User: The target is the RNA polymerase sigma factor SigJ: MAERRRLLNLGYRMLGSVQDAEDVVQETYARWYALSEAQQRVIVTPLAWLTRVASRICLDQLASARVRRERYTGEWLPEPVRGGTTWTSAAGAGRTSGTGGDDPADRITLDESVSMGMLVILDSVTPAERVAFVLHDVFGTPFTEIAETVGRSPAACRQLASSARRRLAERRPVGGTTTEHRQVVSAFREACETGDLDSLVALLDPAVESRSDGGGKVRAALRPIAGADKVARFLLGLLRREPDVELVEEDINGTPGVTVAIAGTTIAVLAADVRDGLITDLWLVVNPDKLRAWTGTSTDTPTAR

The starting design is a 64-residue minibinder: MTEKLRKLVENQDPDWDDTINVLFESFDDADDEDKEELNELFDLYLRDDENREDALKEFVRRHS

What is the site like?

Advisor: It combines a target loop, R219 to I225, with a helical surface where K230, R233, R240 and R241 surround hydrophobic F234 and L238. The binder, whose residues are numbered 1 to 64, meets it mainly with helices 2 and 3. Every structure, gain, loss and tie here is a computational estimate, not a measurement.

User: Binder I20, in helix 2, rests against target A221. Does I20->W favour binding or disfavour it?

Advisor: The prediction disfavours it. No reliable bound arrangement emerges, perhaps because tryptophan is too bulky to fit beside the target loop.

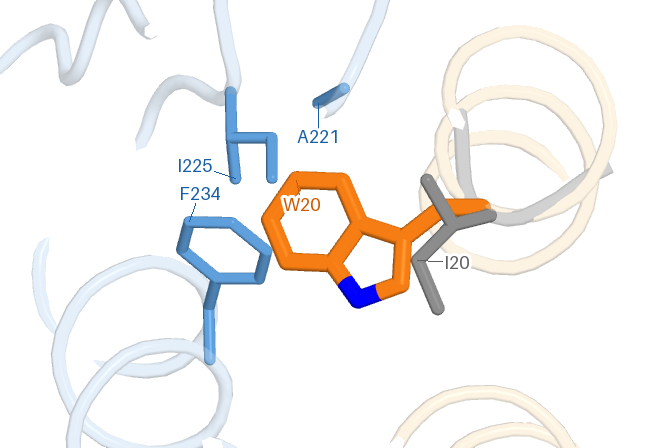
I20->W with target A221, I225 and F234, showing the old side chain in gray, the new in orange and target residues in blue. The close-ups each come from a single predicted structure, whose polar contacts are dashed; only those that persist from model to model count as bonds in the text.

User: Besides I20, helix 2 offers N21, hydrogen-bonded to the backbone of target L222 and R223, and F24, lying against I225, K230 and F234. Should I expect I20->F, N21->R and F24->Y together to leave binding intact, or change it?

Advisor: Expect a change for the worse. The variant cannot be placed with confidence. Enlarging three interface residues may crowd the site, though no single mutation can be blamed.

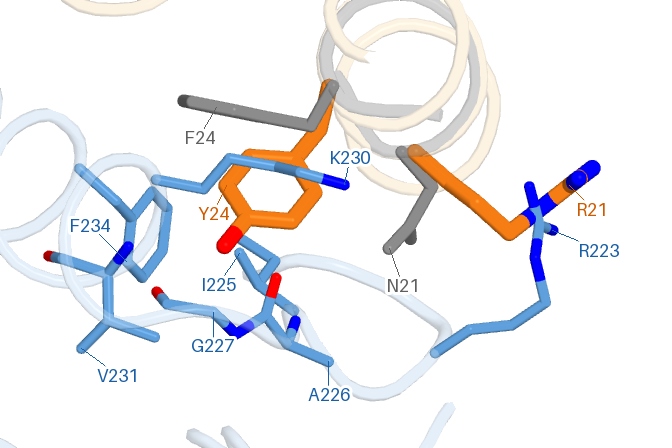
F24->Y and N21->R with target R223, I225, K230 and F234.

User: Binder F42, in helix 3, has no lasting target contact. Would the F42->I variant bind less well than the starting design?

Advisor: No, it is predicted to bind far better, and becomes the incumbent. I42 makes no steady contact either, although binder F27 now meets target K230. That hardly explains so large a gain; isoleucine may help the binder's helices settle together.

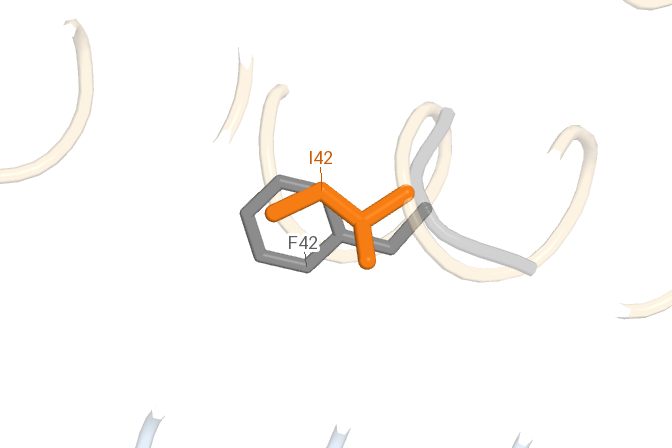
F42->I, with no target residue close enough to draw.

User: Binder R47, in helix 3, grazes target R241. Is the effect of R47->K on affinity positive, negative, or null?

Advisor: Null, as modelled, so the incumbent stays. Lysine keeps the charge and the marginal contact. Binder W16 gains a contact with target L238, and binder N39 a hydrogen bond to R233, without evident benefit.

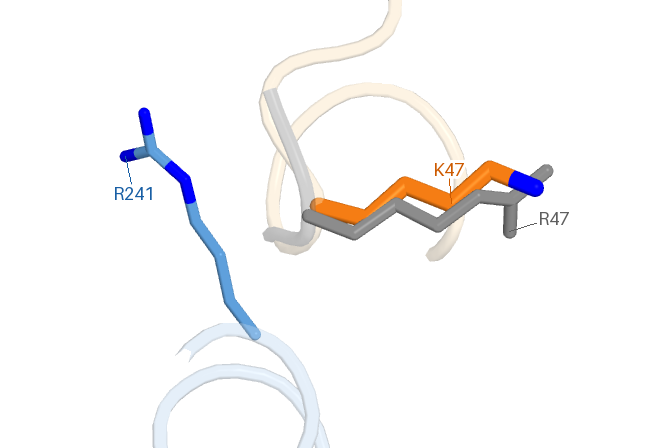
R47->K with target R241.

User: Binder E25, in helix 2, forms a salt bridge with target R223. Predict the consequence of E25->I for target engagement.

Advisor: Probably far weaker engagement. The binder sits differently, with I25 against target R233. Isoleucine cannot pair with a charge, which suggests that the bridge to R223 helps orient the binder.

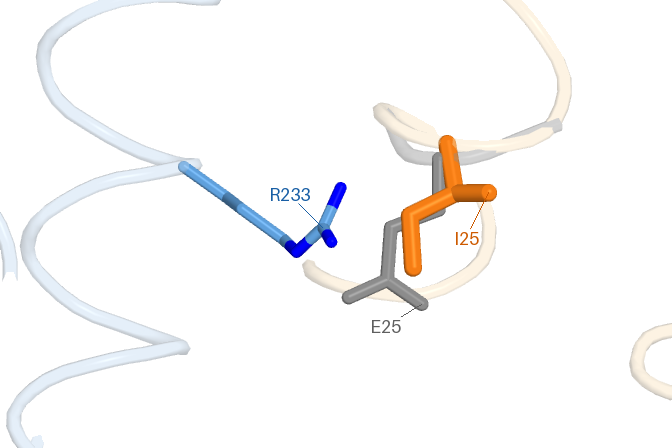
E25->I with target R233, the old binder overlaid on the variant.

User: Binder F24 touches target I225, K230 and F234, F27 touches K230, and R52, in helix 4, lies near the similarly charged R219. Can you tell me whether binding gets worse or better with F24->L, F27->V and R52->Q?

Advisor: Most likely neither, by the prediction, and the incumbent stays. L24 keeps I225 and K230 but loses F234, while V27 and Q52 make no steady contact. Leucine may be an adequate hydrophobic substitute, or reduced repulsion may offset the lost packing.

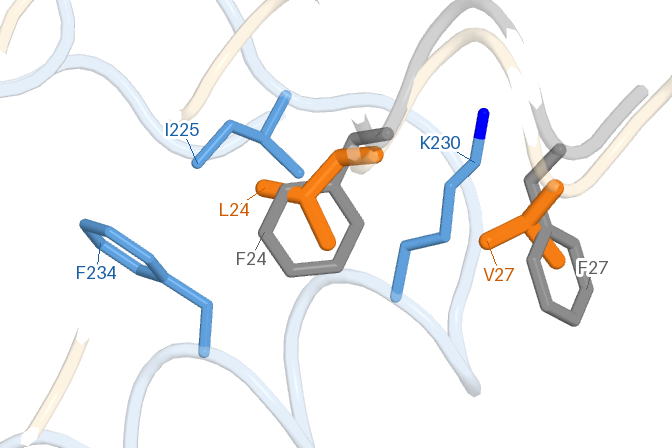
F24->L and F27->V with target I225, K230 and F234.

User: Binder N21 bonds to the target loop's backbone, L46 in helix 3 covers target F234, G237 and L238, and R47 brushes R241. Does combining N21->Q, L46->A and R47->K favour binding or disfavour it?

Advisor: It favours predicted binding, and all three join F42->I in the incumbent. The binder shifts, and Q21 hydrogen-bonds to the backbone of target P224 as well as L222 and R223. A46 touches target R233 and bonds through its own backbone to R240, which K47 skims. Binder W16 leaves target R219 and reaches F234, binder D13 and D15 take up R219, and D17 loses some loop contacts.

Glutamine's reach may suit the loop, and alanine may make room for W16. R47->K alone is neutral in the earlier trial, but this one cannot apportion the credit.

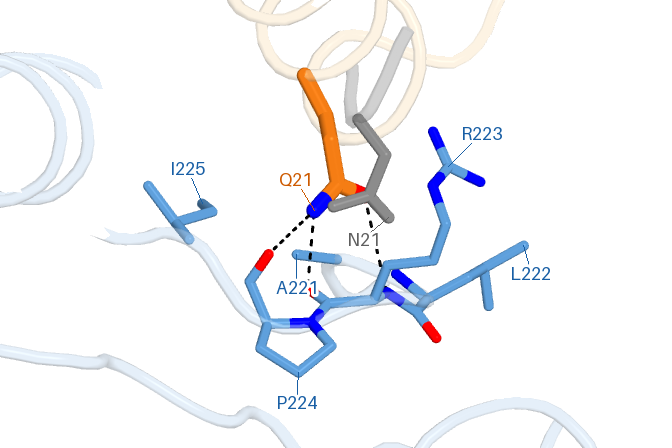
N21->Q with target A221, L222, R223, P224 and I225.

User: Binder D18 and E25 both pair with target R223, and K47 just reaches R240. Should I expect D18->E, E25->A and K47->R to leave binding intact, or change it?

Advisor: Expect a large change for the worse. The binder moves, all three positions lose steady contact, and the bonds from Q21 to target L222 and from A46 to R240 disappear. Losing E25 is a plausible cause, given E25->I, but it is not isolated here.

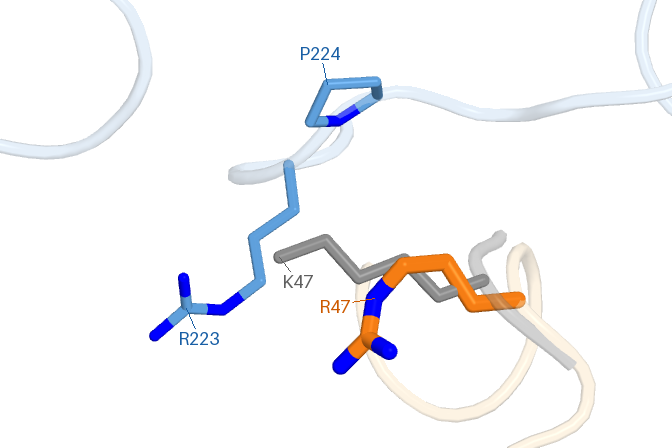
K47->R with target R223 and P224, the old binder overlaid on the variant.

User: Binder Q21 holds the target loop, I42 now touches target R233, and R52 lies near R241. Would the variant with Q21->R, I42->V and R52->Y bind less well than the incumbent?

Advisor: Yes, far less well in the prediction, with no dependable placement. Arginine at 21 might be repelled by target R223, though the other mutations could also contribute.

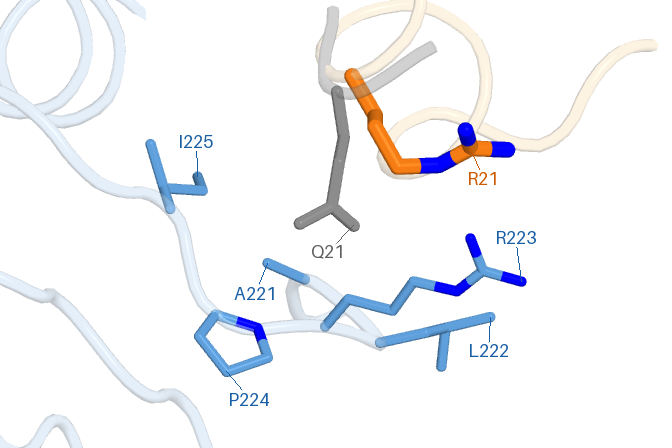
Q21->R with target residues A221 to I225.

User: Binder D18 pairs with target R223, I20 now rests on F234, and N39, in helix 3, hydrogen-bonds to R233. Is the effect of D18->P, I20->V and N39->S on affinity positive, negative, or null?

Advisor: Strongly negative, as computed. The complex is too uncertain to assign contacts. Proline removes a charge and may disturb helix 2, while valine and serine may fall short of their partners.

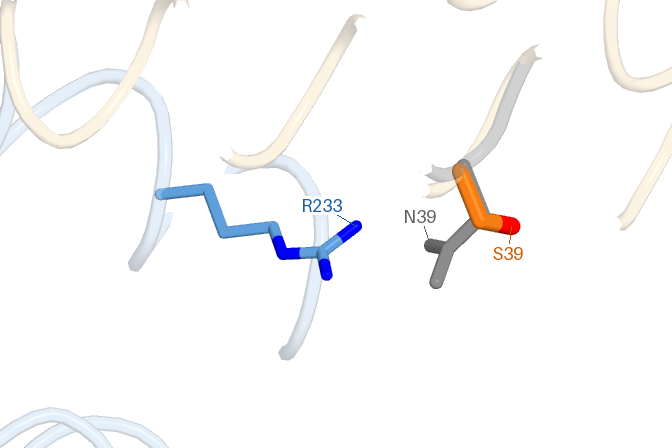
N39->S with target R233.

User: Binder D17, in helix 2, touches target A220, loop residue D48 pairs with R241, and K57, in helix 4, has no steady partner. Predict the consequence of D17->Y, D48->N and K57->R for engagement.

Advisor: Probably no change, so none is kept. Y17 spreads over target R219, A220, F234 and L238, N48 hydrogen-bonds to R241, and R57 remains unengaged. The added packing may be cancelled by the loss of salt bridges from binder D48 and D13.

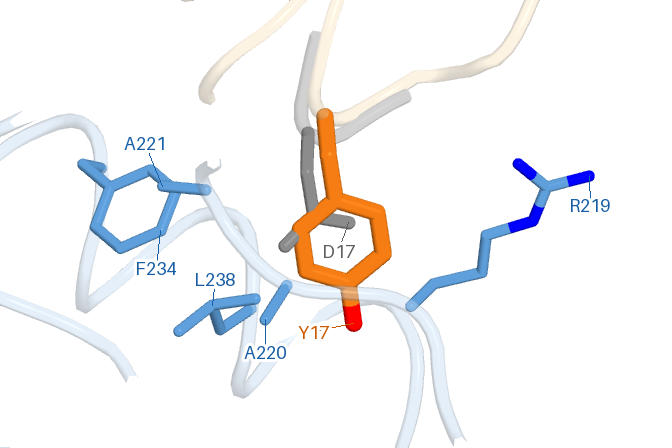
D17->Y with target R219, A220, F234 and L238.

User: Binder N39 hydrogen-bonds to target R233. Can you tell me whether binding gets worse or better with N39->D?

Advisor: Most likely neither, as modelled, and N39 stays. Aspartate forms a salt bridge and a backbone hydrogen bond with R233, but the attraction may only repay the cost of drawing charges away from water.

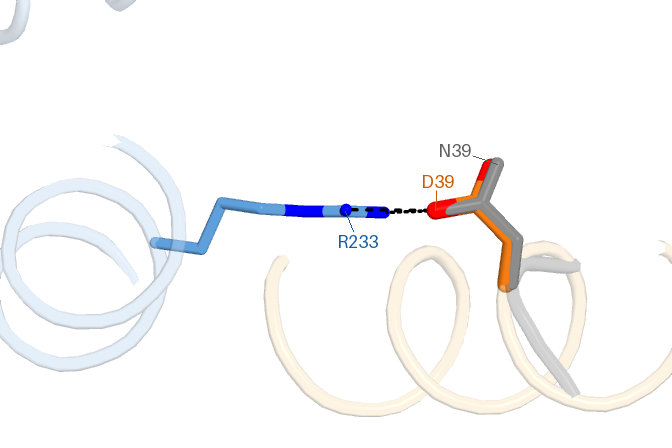
N39->D with target R233.

User: Binder F24 lies against target I225, K230 and F234. Does F24->Y alone favour binding or disfavour it?

Advisor: It disfavours predicted binding. Y24 keeps I225 and K230 and hydrogen-bonds to the backbone of K230 and F234, but no longer packs against F234. The leucine variant loses that packing too and still ties, so the cost here may lie in accommodating a polar hydroxyl.

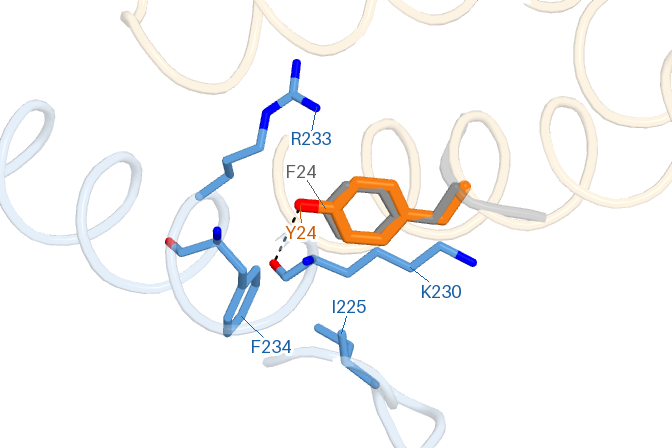
F24->Y with target I225, K230, R233 and F234.

User: Binder Q21 bonds to the backbone of target L222, R223 and P224. Should I expect Q21->H to leave binding intact, or change it?

Advisor: Expect it to worsen. H21 hydrogen-bonds to R223 and touches I225, but the backbone network is gone, as are the salt bridges from binder D13 and D18. A rigid ring probably cannot place its donor and acceptor as an amide does.

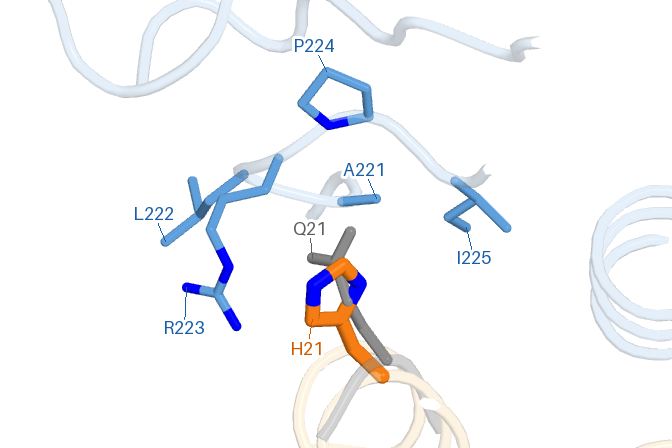
Q21->H with target residues A221 to I225.

User: Binder W16, in helix 2, covers target F234, G237, L238 and R241. Would the W16->F variant bind less well than the incumbent?

Advisor: No, about as well in the prediction, so W16 stays. F16 covers the same residues, suggesting that a smaller aromatic ring suffices. Binder Y45 gains a backbone hydrogen bond to target R241, while D18 loses its bridge to R223.

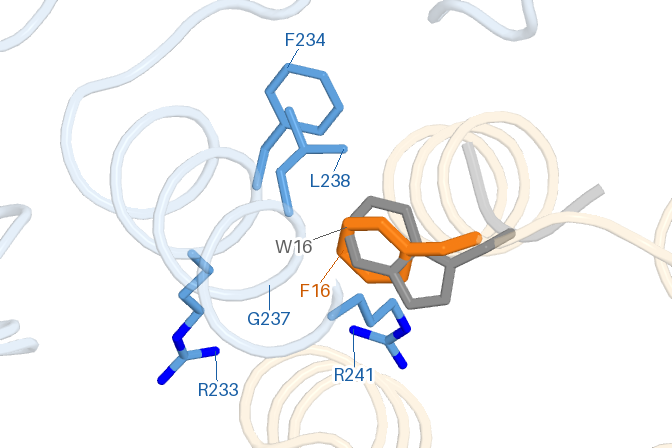
W16->F with target F234, G237, L238 and R241.

User: Binder D28, in helix 2, pairs with target K230, A46 contacts R233 and R240, and K47 grazes R240. Is the effect of D28->S, A46->R and K47->Q on affinity positive, negative, or null?

Advisor: Strongly negative in the prediction, with no convincing bound arrangement. Removing an acid and adding a bulky cation near target arginines could both hurt, but this trial does not separate the mutations.

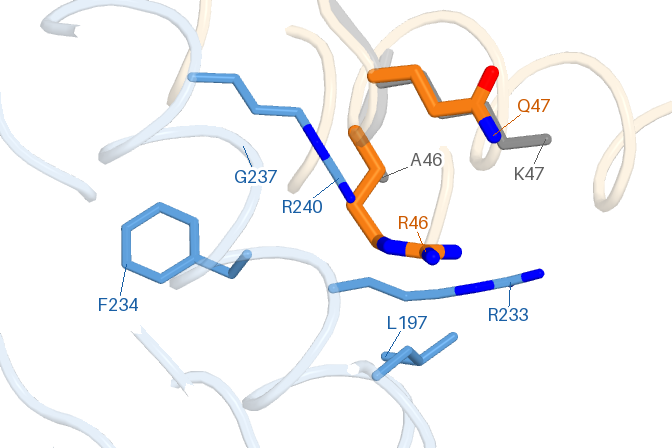
A46->R and K47->Q with target R233, F234, G237 and R240.

User: Which design comes out best overall?

Advisor: The one carrying N21->Q, F42->I, L46->A and R47->K. It has a confidently modelled interface and is predicted to bind far better than the start.

Its sequence is: MTEKLRKLVENQDPDWDDTIQVLFESFDDADDEDKEELNELIDLYAKDDENREDALKEFVRRHS

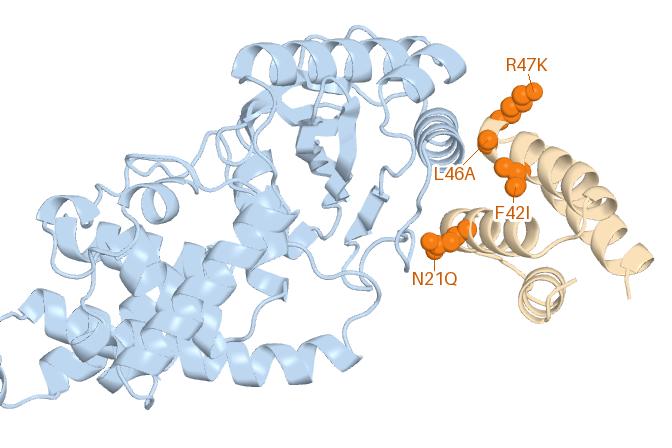
The final complex, with the target pale blue, the binder pale orange and side chains that differ from the start as orange spheres.

User: What does this target want from a binder?

Advisor: The predictions favour an amide at binder position 21, glutamine in the best design, to bond with the target loop's backbone. Around target F234 they favour hydrophobic side chains: an aromatic at 16, isoleucine at 20, and phenylalanine or possibly leucine at 24. Acids complement the positive rim, with the clearest case for E25 against target R223 and less direct support for D28 against K230. In helix 3, they favour isoleucine over phenylalanine at 42, and the best combination has a small residue at 46.

They argue against tryptophan at 20, histidine at 21, tyrosine at 24 and losing the acid at 25. Arginine at 21 or 46 and proline at 18 are suspect, though seen only in combinations. Extra contacts alone do not ensure better predicted binding.